# Variants of a minibinder against an ArsR family transcriptional regulator

The target was an ArsR family transcriptional regulator from the Terrabacteria group.

Target sequence: MKEVFYIDRFEQADALLKPQRVEVLRQLAVPKSCTEVGSVLGQSPQRVYYHVKKLVDAGLVTLVSERRVRGIQEGVYQASAQSYWLSPQLVGTVGTRKVQDELSLGYLLNLVEEVHDDLARIDGGPTLGVSGEIRLPQGNRKAFLDDLRTTLQELFARHGGAEGEAFRLAVACYPKETADD

Starting binder sequence: MIKVVLLEDNEDQKAEVVFYDENGILAGLILIYDKKSGGMQIHILGMTQKELKKLVNAPDEEIQKEAWRQLQ

Folding the sequences together gives this model.
């Protein structure tokens, strides 16, 4: 497939940059139903459909036909492209530095989605949410991020163990553009 | 887990192969950053999960060869 799909909205990039959705897109290089994709991936058709729906809503997958299997109507889907262009506004300085570690744009976008999905499943219990902004002197960004990583590693080493209730800690640090009225 | 393999880095562009996984599903991408426009091309590696899992553990030279083949 030679067509390039242009991505200029965060929601489109977010839909793409999860390993399961990338693999669903790869499977849909050839038209398939959710049942067929599920057979290849070892996942239920319903779980595949969740991802396909996200991709369809983002325009990355299209419904190309419908068919009846054992009395059940099912859709046949295909990826819109195999290659994608992220607009400069989505890439920014994060994309130029970050493909090599946890700071990559793709990693950060996937992390946000994982946290959202995790929180949707929480049935209560203690949580902590923290938000803030920091101004970093020119040239000091790397040092700040290195210190942050080290501080988090030390925190895990002091408190973590092999047993007990699992907690997830997710941290995002990114350049911010002010959007205040 | 993330693995990154450099393909090229010159005045015009930086290209890398990126592998990342979730719950036993591996994604393989080629990322091509265009330094002049600031945009990025993403190409999904056209390989099965079994092939991707073998490739991610291969020497970097083999990963680079396959990435260039995929871009043709």
């Amino acid at each position: 497939m030679k067509e390039v799909f242009y991505i200029d909205r965060f929601e489109q990039a977010d839909a793409l940059l999860k390993p399961q959705r990338v693999e669903v897109l790869r499977q849909l290089a050839v038209p398939k139903s959710c049942t067929e994709v599920g057979s290849v991936l070892g996942q239920s058709p319903q779980r595949v459909y969740y991802h396909v729906k996200k991709l369809v809503d983002a325009g990355l997958v299209t419904l190309v036909s419908e068919r009846r299997v054992r009395g059940i109507q099912e859709g046949v889907y295909q990826a819109s492209a195999q290659s994608y262009w992220l607009s400069p506004q989505l890439v920014g300085t994060v994309g130029t530095r970050k493909v090599q570690d946890e700071l990559s744009l793709g990693y950060l976008l996937n992390l946000v989605e994982e946290v959202h999905d995790d929180l949707a499943r929480i049935d209560g219990g203690p949580t902590l949410g923290v938000s803030g902004e920091i101004r970093l002197p020119q040239g000091n960004r790397k040092a700040f991020l290195d210190d942050l990583r080290t501080t988090l590693q030390e925190l895990f080493a002091r408190h973590g163990g092999a047993e007990g209730e699992a907690f997830r800690l997710a941290v995002a640090c990114y350049p911010k553009e002010t959007a205040d009225d | 887990m993330i693995k990154v393999v450099l393909l090229e880095d010159n005045e015009d562009q930086k290209a890398e192969v990126v592998f990342y996984d979730e719950n036993g599903i591996l994604a393989g991408l080629i990322l091509i950053y265009d330094k002049k426009s600031g945009g990025m091309q993403i190409h999904i590696l056209g390989m099965t999960q079994k092939e991707l899992k073998k490739l991610v553990n291969a020497p970097d030279e083999e990963i680079q060869k396959e990435a260039w083949r995929q871009l043709q």

All structures and binding effects described here were predicted by computation, and none was measured.

Round 1. Ile44Gln, in the binder's fourth strand, ranked far worse than the starting design, which remained the reference, the best design so far. The isoleucine had rested against target Val22, Leu25, Arg26 and Tyr84, whereas the variant could not be placed reliably on the target. A polar amide was probably a poor substitute for a hydrocarbon side chain in this largely nonpolar patch.

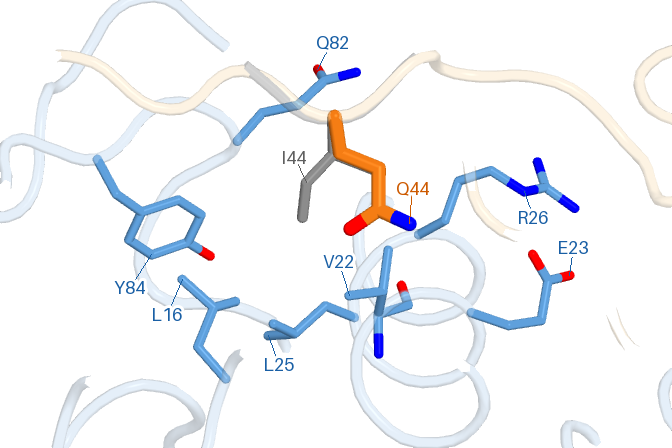
Binder mutation Ile44Gln, with the old side chain in gray, the new one in orange and target residues, including Val22, Leu25, Arg26 and Tyr84, in blue. Each close-up shows one of several predicted models, with close polar atoms joined by dashes; the text goes by what most predictions agree on, which may be fewer bonds.

Round 2. Leu31Phe and Leu45Lys together made the modelled interaction much weaker. Binder Leu31, in the third strand, had made no consistent contact with the target, and the loop residue Leu45 had only grazed target Arg26. Those sparse contacts did not explain why the variant lacked a dependable binding mode, and this round could not separate the two mutations.

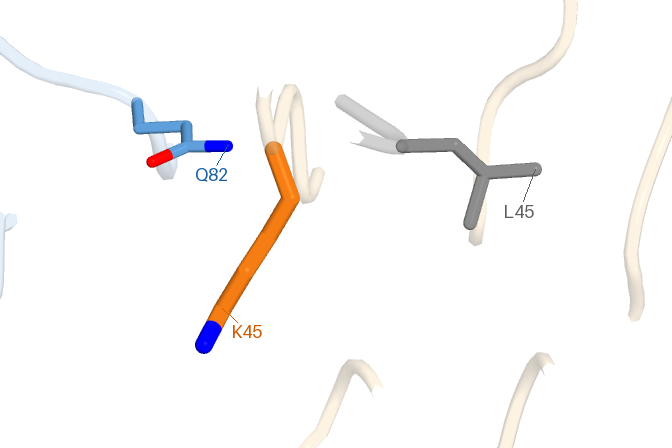
Binder mutation Leu45Lys, shown with target Gln82.

Round 3. Met47Lys, in a binder loop, ranked better and became the reference. Both residues formed a backbone hydrogen bond to target Arg26, while elsewhere binder Tyr20 lost its contact with target Lys18. Lysine may have suited a position exposed to water better than methionine did, but the contacts themselves offered no reason for the gain.

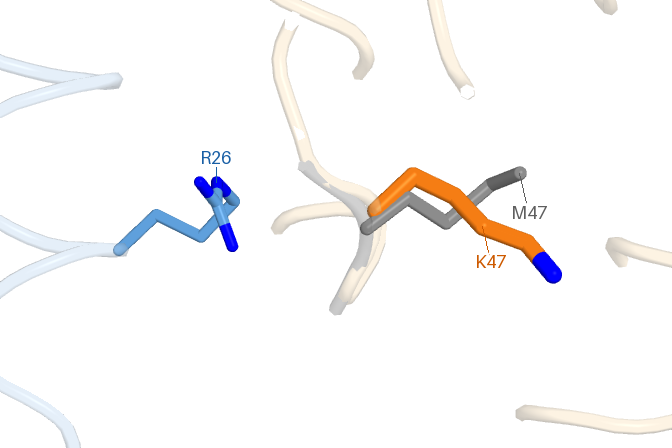
Binder mutation Met47Lys, shown with target Arg26.

Round 4. Gly39Gln, in the fourth strand, was predicted to be severely damaging. The glycine had lightly touched target Trp85, Leu86, Ser87, Pro88 and Val91; the glutamine lay against Trp85 alone. Having no side chain, glycine lets two backbones approach closely, and the added bulk probably disturbed that fit.

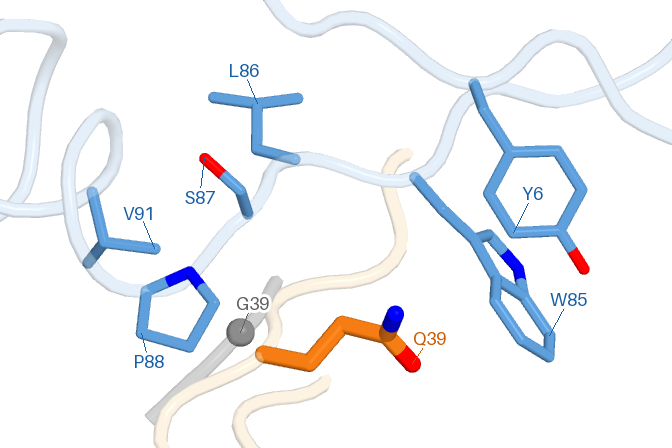
Binder mutation Gly39Gln, with target residues including Trp85, Leu86, Pro88 and Val91.

Round 5. Gly46Trp was predicted to be tolerated, ranking about level with the reference, and was not carried forward. Where the loop glycine had only brushed target Arg26, tryptophan packed against both Arg26 and Ala29. Binder Ile25, however, lost its contact with target Gln20. The loop evidently had room for a large ring, though the new packing may have been offset by the loss elsewhere.

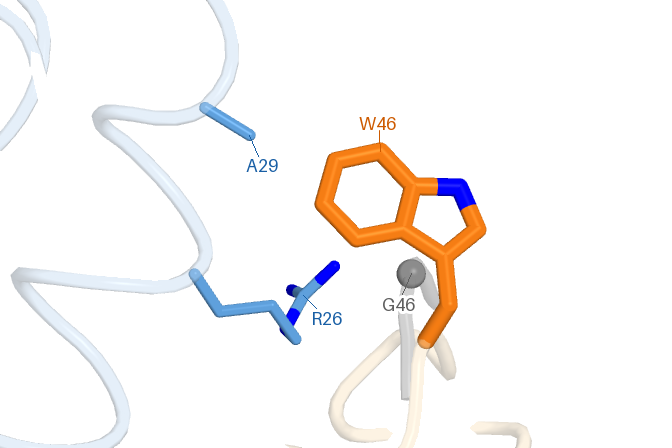
Binder mutation Gly46Trp, shown with target Arg26 and Ala29.

Round 6. The Leu45Glu variant was expected to be a weaker binder than the reference. Like leucine, glutamate made only marginal contact with target Arg26, so its negative charge brought no salt bridge. With the contacts essentially unchanged, the cause was unclear, although leucine may have helped to shape the binder's own loop.

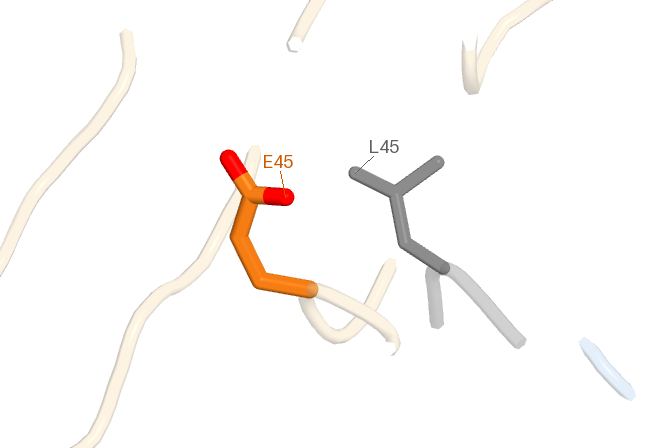
Binder mutation Leu45Glu, with no target residue near enough to be drawn.

Round 7. With Ala27Lys, in the third strand, the modelled interaction became far weaker. Alanine's methyl group had fitted against target Pro19 and Val22, and after the mutation no convincing complex was obtained. A long, charged side chain probably could not be accommodated against these two nonpolar residues.

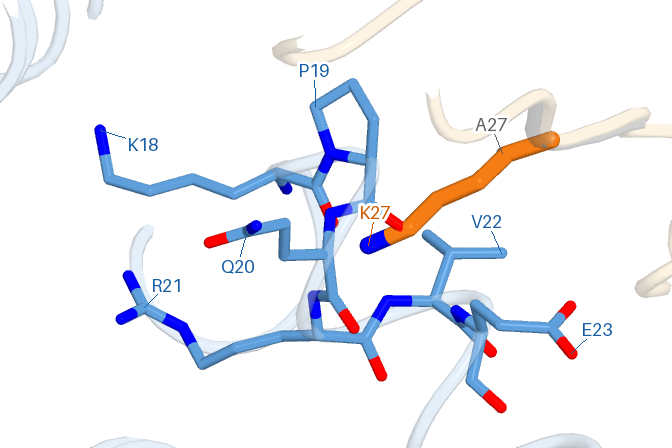
Binder mutation Ala27Lys, with target residues including Pro19, Val22 and Glu23.

Round 8. Gln49Tyr, in the binder's first helix, left the ranking about the same and was not kept. Glutamine had both packed against target Glu23 and hydrogen-bonded to it. Tyrosine lost that bond but lay against target Glu23, Arg26 and Leu41, and the binder shifted on the target. Broader packing seemed to have been traded roughly evenly for a polar interaction.

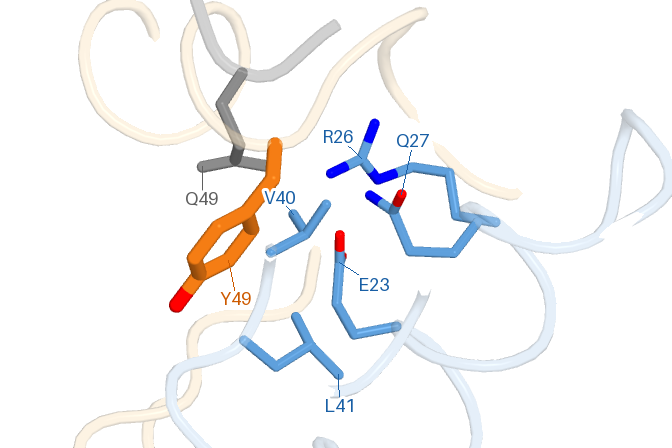
Binder mutation Gln49Tyr, with target residues including Glu23, Arg26 and Leu41.

Round 9. Ile42Thr, in the fourth strand, ranked far below the reference. The isoleucine had joined target Tyr84 through a hydrogen bond between backbones while its side chain met target Leu16 and Leu86. The variant had no well-defined position on the target. Threonine is branched like isoleucine but smaller and polar, so it probably matched the two leucines poorly.

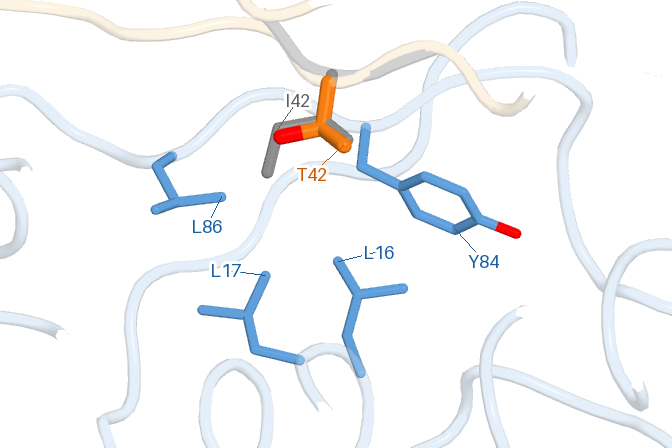
Binder mutation Ile42Thr, shown with target Leu16, Leu17, Tyr84 and Leu86.

Round 10. Leu45Lys, this time alone, was predicted to be highly damaging. Leucine's slight contact with target Arg26 gave way to a complex that could not be modelled with confidence, suggesting that this mutation could have sufficed for the loss in round 2. Both charges had now fared worse than leucine here. A structural role for leucine, compounded by repulsion between lysine and target Arg26, was one possible reading.

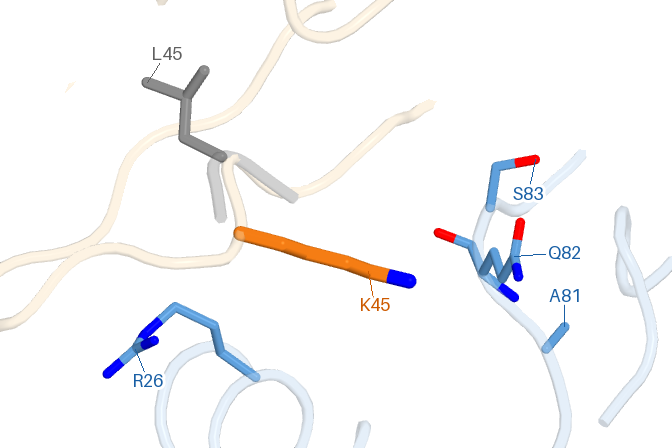
Binder mutation Leu45Lys, shown with target Arg26, Ala81, Gln82 and Ser83.

Round 11. Ile42Tyr was expected to give a much weaker binder. No reliable arrangement replaced isoleucine's packing against target Leu16 and Leu86 or its backbone bond to Tyr84. Taken with the threonine result, this suggested a site selective for both size and character, where a bulky phenol served no better than a small alcohol.

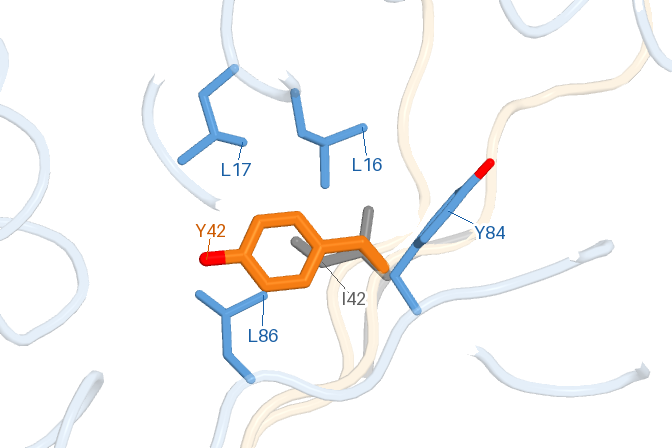
Binder mutation Ile42Tyr, shown with target Leu16, Leu17, Tyr84 and Leu86.

Round 12. The pair Tyr20Asn and Gly39Asn ranked far worse. Binder Tyr20, in the second strand, had leaned on target Pro19, and binder Gly39 had skimmed target Trp85 through Pro88 and Val91; the variant's placement was uncertain. Crowding at position 39 would have been consistent with round 4, but losing the ring at position 20 could also have contributed.

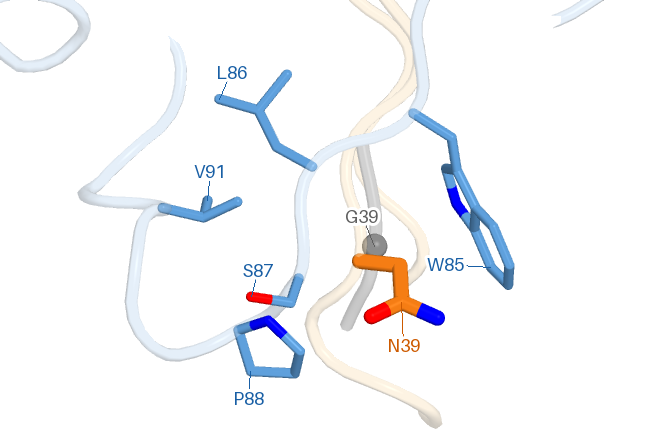
Binder mutation Gly39Asn, with target residues including Trp85, Pro88 and Val91.

Round 13. Tyr20Met strengthened the modelled interaction and joined Lys47 in the reference. Methionine preserved the contact with target Pro19 and also reached target Leu103. Its flexible, nonpolar chain may have followed this surface better than a rigid ring. The Leu103 contact did not persist through later rounds, so its contribution was uncertain.

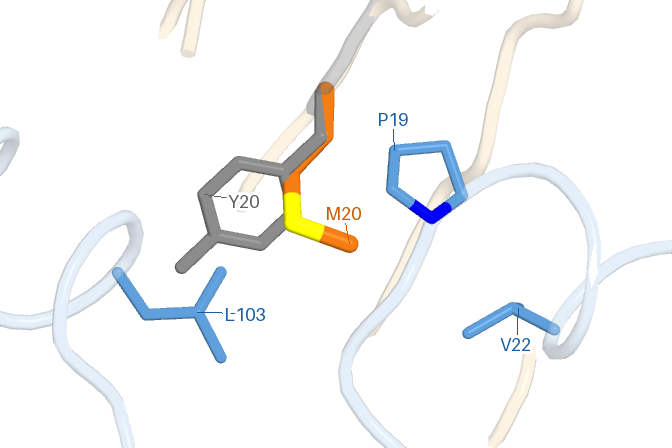
Binder mutation Tyr20Met, shown with target Pro19, Val22 and Leu103.

Round 14. Asn23His combined with Gly38Tyr was predicted to be very damaging. Binder Asn23, in a loop, had lacked any lasting target contact, while Gly38, in the fourth strand, had just reached target Pro88 and Val91. The variant yielded no trustworthy binding geometry. A ring in place of glycine might have obstructed the strand's approach, but neither mutation was tried alone.

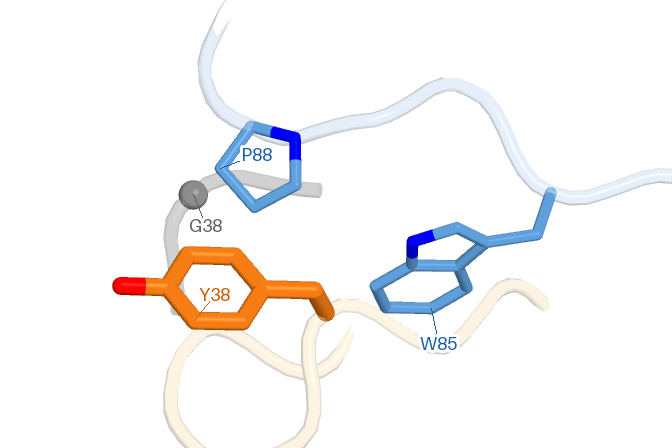
Binder mutation Gly38Tyr, shown with target Trp85 and Pro88.

Round 15. Asn23Asp and Gly46Asp were together predicted to be advantageous, and both entered the reference. These loop positions had previously made little or no contact. Now binder Asp23 formed a salt bridge with target Arg47, and binder Asp46 formed one with target Arg26. Charge complementarity probably explained the gain, although the share due to each aspartate was unknown.

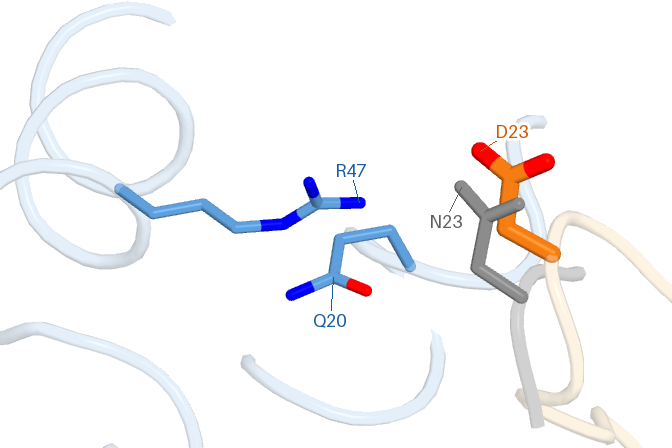
Binder mutation Asn23Asp, shown with target Gln20 and Arg47.

Round 16. Lys47Glu ranked worse than the new reference. The backbone hydrogen bond to target Arg26 survived, so the contacts did not account for the decline. A second negative charge directly beside binder Asp46 may have been unfavorable for the loop, despite the target's nearby arginine.

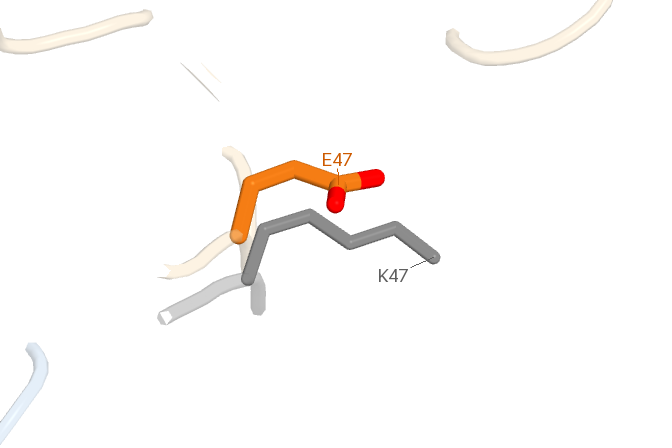
Binder mutation Lys47Glu, with no target residue near enough to be drawn.

Round 17. With Ile42Val and Lys47Glu together, the modelled interaction was far weaker. Both positions kept their backbone hydrogen bonds, to target Tyr84 and Arg26 respectively, but valine lost the packing against target Leu86. Since Lys47Glu alone had cost less, shortening the isoleucine by a single carbon probably caused the additional damage.

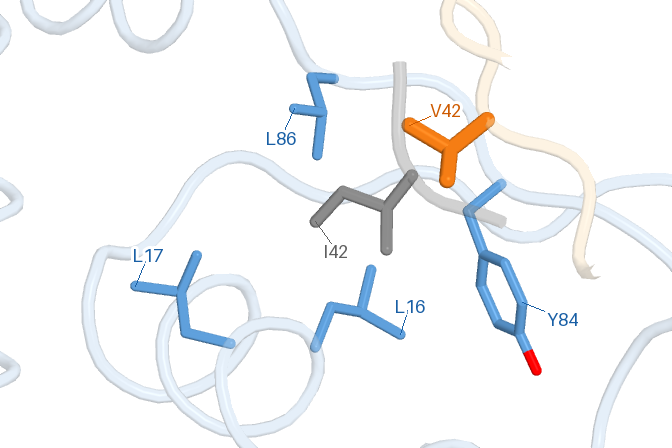
Binder mutation Ile42Val, shown with target Leu16, Leu17, Tyr84 and Leu86.

The best design overall was the reference from round 15, carrying Tyr20Met, Asn23Asp, Gly46Asp and Met47Lys. It ranked far better than the starting design, and its interface was predicted with confidence.

Final binder sequence: MIKVVLLEDNEDQKAEVVFMDEDGILAGLILIYDKKSGGMQIHILDKTQKELKKLVNAPDEEIQKEAWRQLQ

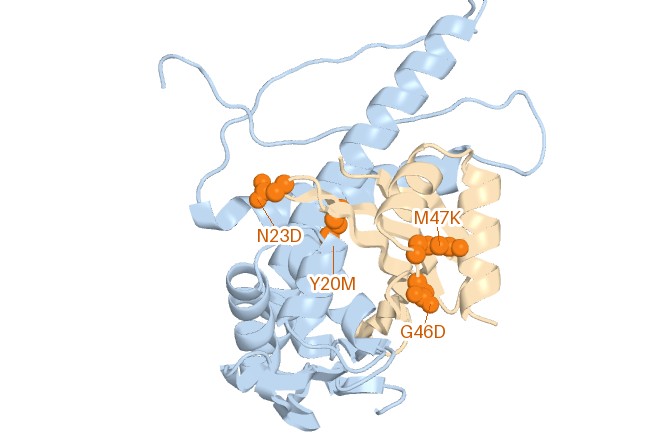
The whole final complex, with the target in pale blue, the binder in pale orange and the side chains that differ from the start as orange spheres.

Against this target, the predictions favored a binder whose fourth strand paired with the target's strand, through backbone hydrogen bonds from binder Met40 and Ile42 to target Leu86 and Tyr84. Closely fitted nonpolar side chains appeared to carry the interface: Ile42 against target Leu86, Ile44 against target Val22, Leu25, Arg26 and Tyr84, and the small Ala27 against target Pro19 and Val22. At binder position 20, also beside target Pro19, methionine was preferred to tyrosine.

Around this core, the predictions favored aspartates at binder positions 23 and 46, tested as a pair and facing target Arg47 and Arg26, along with glycine at 39, leucine at 45 and lysine at 47. Aromatic rings at 46 or 49 were tolerated without benefit. The changes to avoid were a smaller, larger or more polar residue at 42, a polar one at 44, a long charged one at 27, added bulk at 39 and possibly 38, either charge at 45, and glutamate at 47.